# Substitutions at the interface of a minibinder with ribosomal protein bS6

The surface covered by the binder is a β-sheet and its neighbouring loops on small ribosomal subunit protein bS6 from Gammaproteobacteria. Nonpolar side chains lie across the strands, with arginines and glutamates around them. All structures here are models, and every binding outcome is a prediction drawn from them.

Target sequence: MRHYEIVFLVHPDQSEQVPAMIERYRTAIESRDGTIHRLEDWGRRQLEYPINKVHKAHYVMMNIECDKEALEEITTAFRFNDAVIRNLVITRKAAITEASPLARPAKEERPAAPAPAPVADAPAAKETAATEG

Starting design: MAEKFKKLKEELKKNPEDFEKYLQIFADYREELLKDPGASPEEYEEMFKTLDFFLAMPDYLKAQQ

Modelled complex:
Amino acid sequence: MRHYEIVFLVHPDQSEQVPAMIERYRTAIESRDGTIHRLEDWGRRQLEYPINKVHKAHYVMMNIECDKEALEEITTAFRFNDAVIRNLVITRKAAITEASPLARPAKEERPAAPAPAPVADAPAAKETAATEG
Amino acid sequence: MAEKFKKLKEELKKNPEDFEKYLQIFADYREELLKDPGASPEEYEEMFKTLDFFLAMPDYLKAQQ
């Protein structure tokens, strides 16, 4: 088991999928006796350097303790998920559990929800470019 | 703290082969910032600019070739 910090950026049009992504990563970690010590949703932010023609991203940070195989599952999932536009994996020496001022409160205190169905016919939040304003 | 992030970016530009080393330093500086109740919006802005630089580093290195 080693400590890692992961920062991943999600395409802003896919921000609603972030909770489901987190649950997948949690399952991969916990199924191998890992632990998520800190997880913070930092919200959508303007990118200083556009990535793949994207000018904003949804930032998520987590501190995890897991084996190498769980880490590989997560980083492989990032690679195959087009909604994750960038990631950083940082080896850490110890668990970090203390919440930061950047954390959005609803994300940190949400219990493991009964699996909110990834809904095939859920009314997605309408994001239309038809109206600015 | 903003100066620390700016210097870190300059060091990474000079020594891109040390990416992992500078990433560790960035994470330490960020944790110091997050724990500082007096941190200013300007310091947070510079932290995010620096994070964005690490995330964009592969494209930046190509442009320098």

The 65-residue binder meets this surface with its second and third helices. Helix 2 lies over target L88 and I90 and reaches the loop around L102, while helix 3 covers target V7, L9, W42 and Y59 and the loop from L47 to Y49. Each variant is made from, and compared with, the working design, meaning the best sequence up to that point.

## P58->K

With P58->K in helix 3, predicted affinity is much higher, and this variant becomes the working design. Proline makes no lasting contact, whereas lysine hydrogen-bonds to target N87, including its backbone. The backbone of binder L55 meanwhile loses a hydrogen bond to target R86. The gain may reflect both the new polar contacts and the removal of a residue poorly suited to helices.

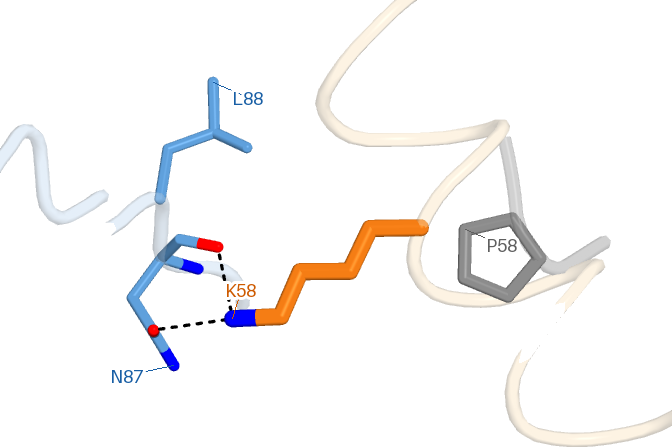
P58->K near target N87 and L88, with the old binder laid onto the new pose, the old side chain gray, the new one orange and target residues blue. The close-ups each come from a single predicted structure, whose polar contacts are dashed; the text counts only contacts that most of the models share.

## L51->V

The helix 3 substitution L51->V scores far below the working design. Leucine rests on target V7 and Y59, but the shorter valine reaches only Y59. Among other adjustments, binder F19 loses target L88 and binder M47 gains target W42. Leucine's length seems necessary to fill the space above the sheet.

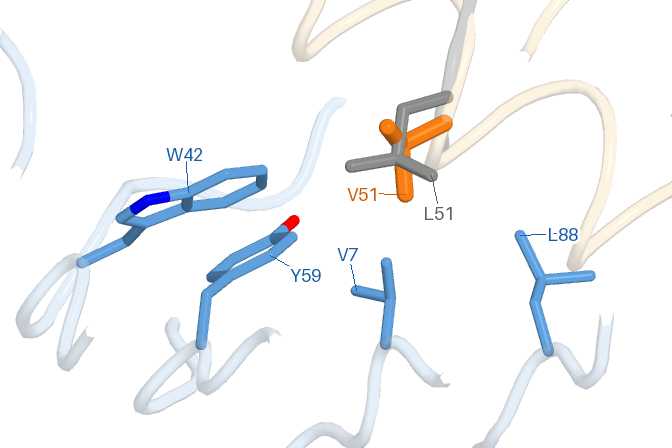
L51->V with target V7, W42, Y59 and L88.

## L23->K and L55->Y

Combining L23->K in helix 2 with L55->Y in helix 3 makes the modelled interaction much weaker. Both keep their packing partners and add hydrogen bonds to the target backbone, lysine at V89 and tyrosine at V7. However, the binder shifts, and its L51 leaves target V7. A charge on a nonpolar patch or an oversized ring could each be responsible.

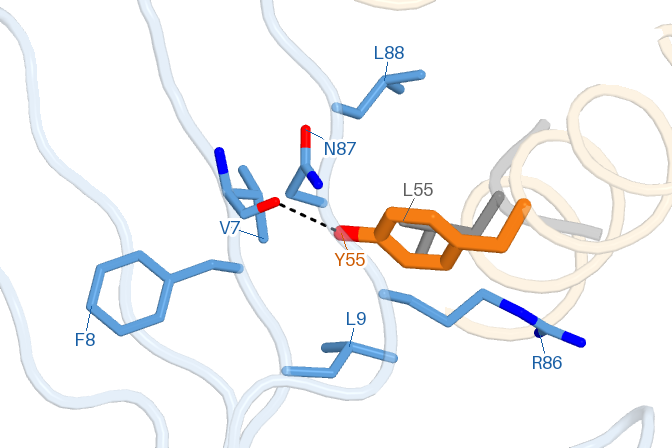
L55->Y with target V7, F8, L9, R86, N87 and L88.

## A27->S

The variant carrying A27->S in helix 2 is predicted to bind far worse. Serine retains alanine's contact with target I90 and adds a hydrogen bond to target R92, so the contacts alone do not explain the loss. Stripping water from a hydroxyl beside isoleucine may cost more than the bond returns.

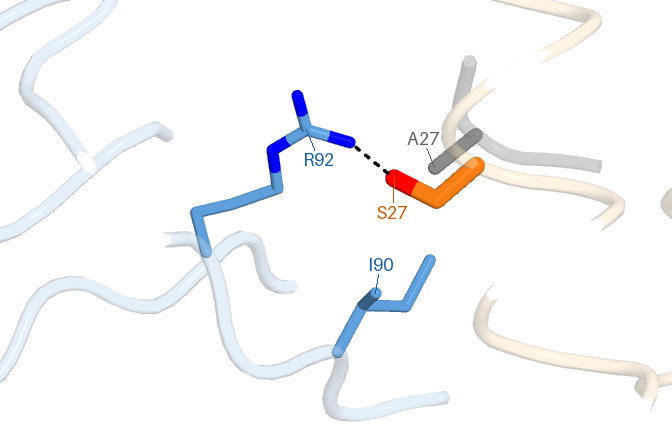
A27->S beside target I90 and R92.

## K58->R

K58->R leaves predicted affinity essentially unchanged, and lysine is retained. Arginine gives up the hydrogen bonds to target N87 and lies against target L88 instead. That packing, or the conserved positive charge, may compensate.

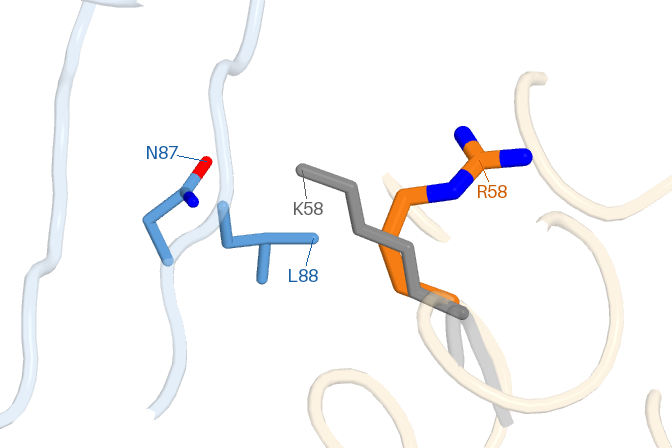
K58->R beside target N87 and L88.

## Q24->T and F53->Y

Together, Q24->T in helix 2 and F53->Y in helix 3 come out ahead in the prediction, and both enter the working design. Threonine loses glutamine's hydrogen bond to the backbone of target T91 and only grazes the target from I90 to R92. Tyrosine sits against target Y49, as phenylalanine does. These contacts offer no clear reason for the gain, and this variant cannot assign it to either substitution.

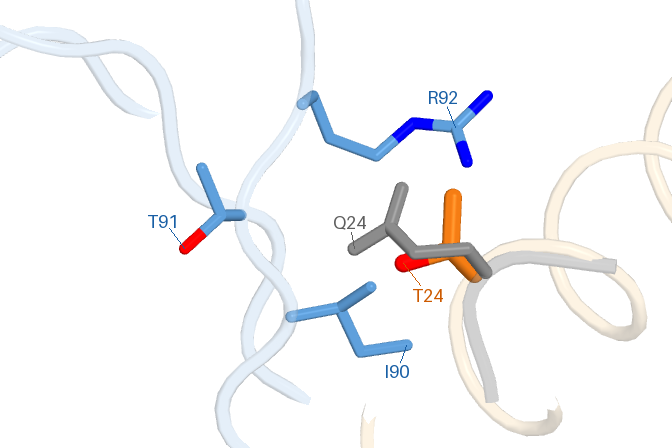
Q24->T with target I90, T91 and R92.

## D52->E and K62->E

When helix 3 carries D52->E and K62->E, predicted affinity is lower. Binder D52 lies against target E48 and Y49, hydrogen-bonding to the E48 backbone and to target Y59. Glutamate adds packing with target L47 and exchanges the Y59 bond for one to the Y49 backbone, while binder A56 loses touch with Y49. Binder E62 removes a like-charge approach to target R79 but finds no stable partner. The lost Y59 bond is a possible cause, although the substitutions are not separated here.

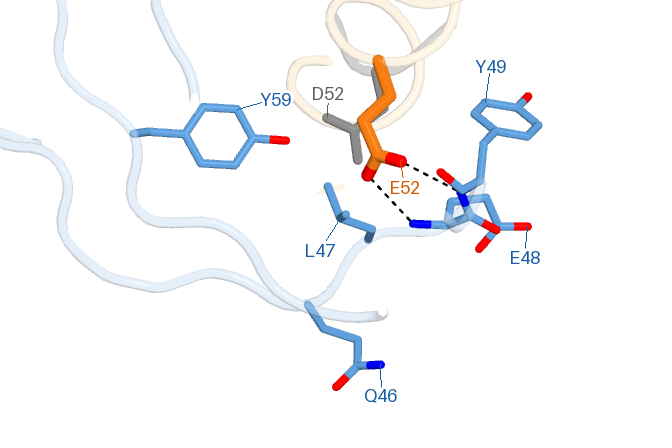
D52->E with target Q46, L47, E48, Y49 and Y59.

## T24->Q and D52->E

Pairing T24->Q with D52->E puts the variant far behind in the prediction. Glutamine recovers its bond to the backbone of target T91, and glutamate again trades target Y59 for the loop backbone. Binder L51, A56 and K58 lose packing with target V7, Y49 and L88, respectively, though binder D59 gains packing with target R86. The recovered bond apparently cannot offset these rearrangements.

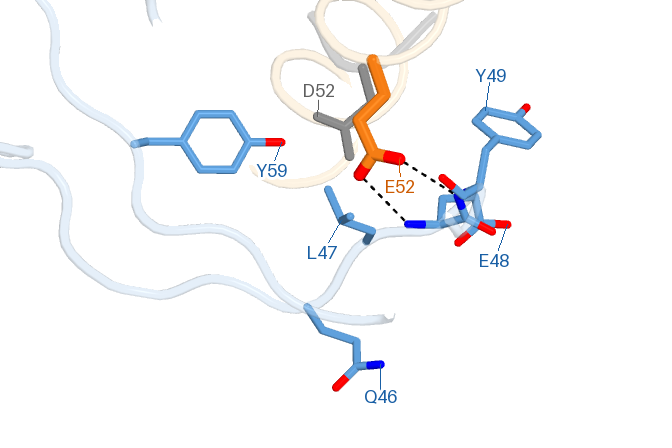
D52->E beside the target segment from Q46 to Y49 and target Y59.

## E45->K and L55->M

E45->K and L55->M, both in helix 3, give a variant that is predicted to bind worse. Binder position 45 has no persistent target contact with either side chain. Methionine keeps leucine's contacts with target L9, R86, N87 and L88 and also reaches V7, while binder K58 slips off target L88. Either methionine's flexibility or an indirect effect of the charge reversal could contribute.

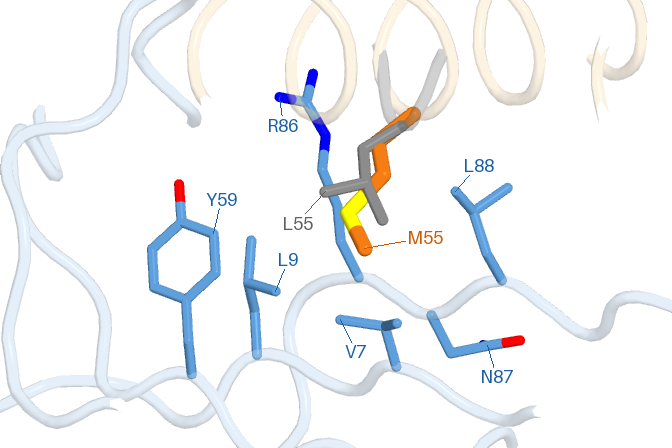
L55->M with target V7, L9, Y59, R86, N87 and L88.

## Y44->N

The modelled interaction gets much weaker with Y44->N in helix 3. Asparagine still touches target L102, but binder E31, L34 and F48 lose contact with target I96, L102 and Y59, respectively. New packing by binder R30 and D59 does not appear to compensate. The aromatic ring probably both covers the target leucine and supports neighbouring side chains.

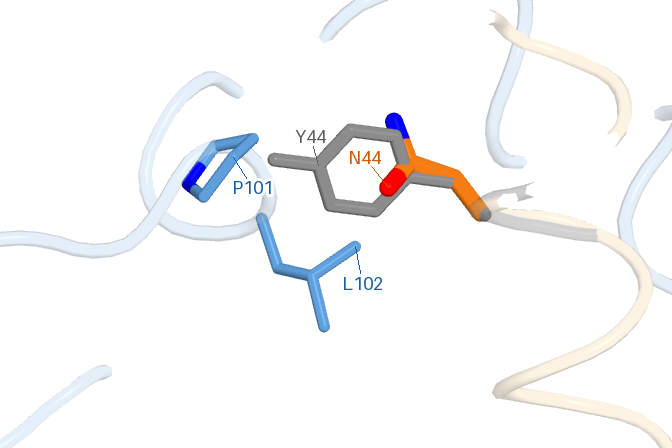
Y44->N near target P101 and L102, with the old binder laid onto the new pose.

## E11->L and L55->M

The combination of E11->L in helix 1 and L55->M scores about level with the working design and is not carried forward. Binder position 11 engages the target in neither form. Methionine again adds target V7, and binder K58 again loses target L88. This suggests that methionine is tolerated and that E45->K contributes to the earlier loss, although a compensating effect of E11->L cannot be excluded.

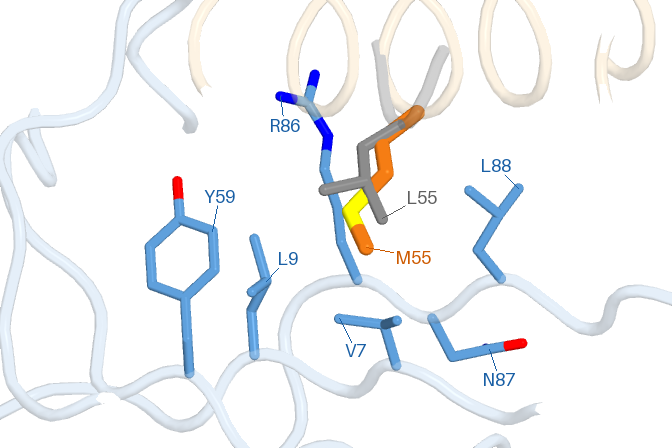
L55->M among target V7, L9, Y59 and R86 to L88.

## L23->H

Predicted affinity is far lower after L23->H. Histidine contacts target L88 and I90, as leucine does, but the binder moves and its A27 separates from I90. Together with the shift in the variant containing L23->K, this suggests that the patch prefers an aliphatic partner to a polar one.

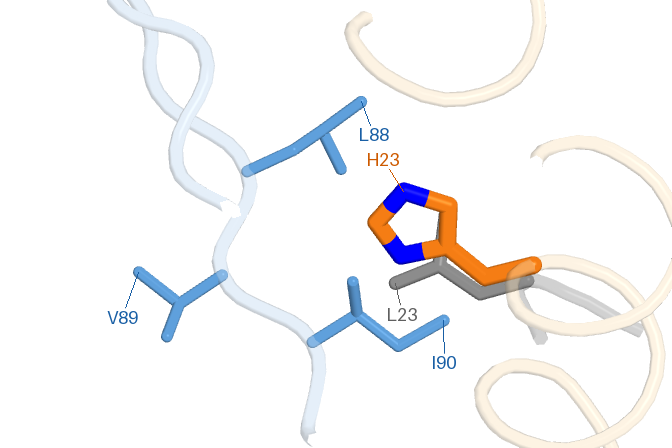
L23->H over target L88, V89 and I90.

## D52->E

On its own, D52->E scores below the working design. The hydrogen bond to target Y59 again gives way to one with the backbone of target Y49, and binder L51 and K58 lose packing with target V7 and L88. The shorter aspartate seems better sized to bridge loop and sheet. Because the loss is larger when T24->Q is included, threonine probably contributes to the gain seen with Q24->T and F53->Y.

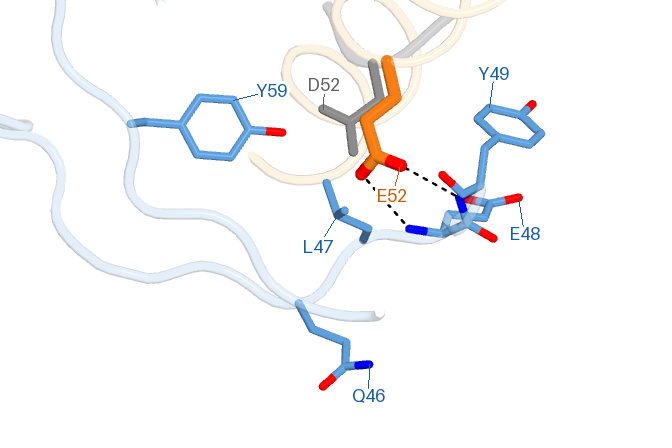
D52->E near target Q46 to Y49 and Y59.

## A27->Q

A27->Q comes out far behind in the prediction. Alanine in the working design touches target I90 and R92, and so does glutamine, leaving no obvious explanation in the contacts. Since the small serine also fares poorly, polarity may matter here as well as size.

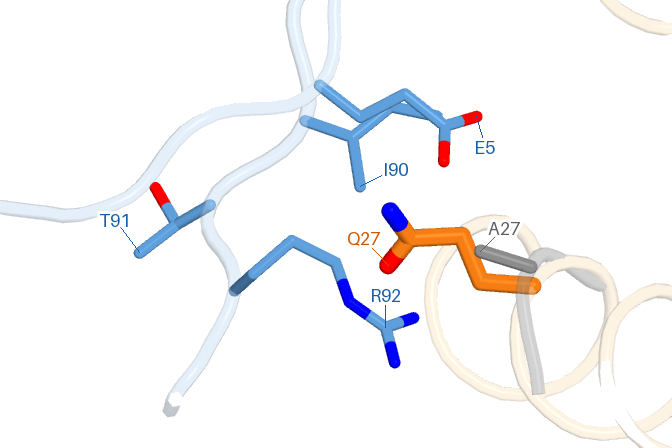
A27->Q with target E5, I90, T91 and R92.

## M47->F

With M47->F in helix 3, the design is predicted to bind much worse. Methionine only brushes target L102, whereas phenylalanine settles against target W42, and binder D59 gains packing with target R86. Added contacts do not account for the loss, but the rigid ring may fit less easily than a flexible chain.

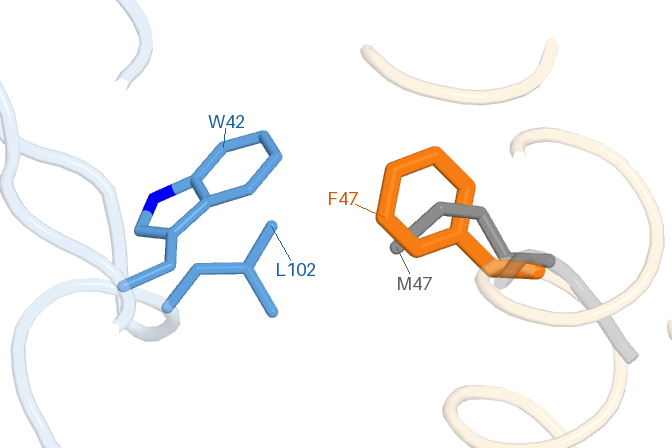
M47->F with target W42 and L102.

## K58->E

The charge reversal K58->E makes the modelled interaction far weaker. Glutamate keeps the working design's contact with target L88 but loses the hydrogen bonds to target N87. Arginine loses these too without a clear penalty, so charge is the likelier explanation, perhaps through repulsion from the adjacent binder D59.

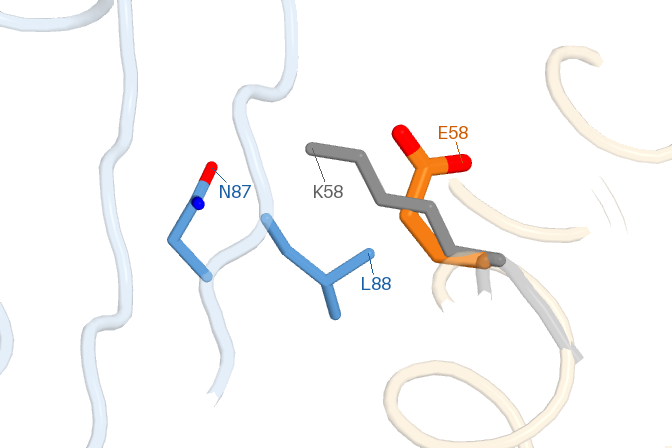
K58->E beside target N87 and L88.

## The final design and the target's preferences

The best design overall carries Q24->T, F53->Y and P58->K. Its predicted affinity is much higher than that of the starting design, and its interface is modelled with confidence.

Final design: MAEKFKKLKEELKKNPEDFEKYLTIFADYREELLKDPGASPEEYEEMFKTLDYFLAMKDYLKAQQ

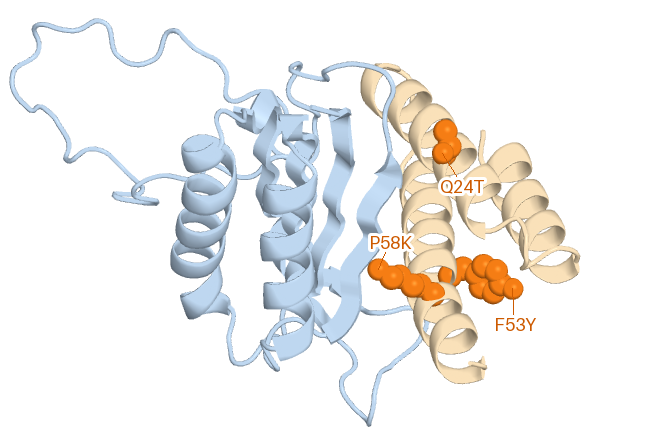
The whole final complex, with the target pale blue, the binder pale orange and the side chains that differ from the start as orange spheres.

The predictions favor closely fitted nonpolar side chains over the sheet: binder L23 and the small A27 against target I90, binder L51 against target V7 and Y59, and binder L55, or possibly methionine, between target L9 and L88. Binder Y44 appears to need its ring beside target L102. Binder F19, L34 and F48 extend the packing, while binder D28, R30, E31 and D59 form salt bridges to target R92, E5, R38 and R86, respectively, although these positions remain untested.

Around this core, the predictions favor a positive side chain at binder position 58, aspartate at 52 to link target Y59 with the E48 backbone, and threonine at 24 alongside tyrosine at 53. They disfavor polar residues at binder positions 23 and 27, valine at 51, asparagine at 44, phenylalanine at 47, and glutamate at 52 or 58. On this surface, preserving the nonpolar fit appears to matter more to predicted binding than adding a hydrogen bond.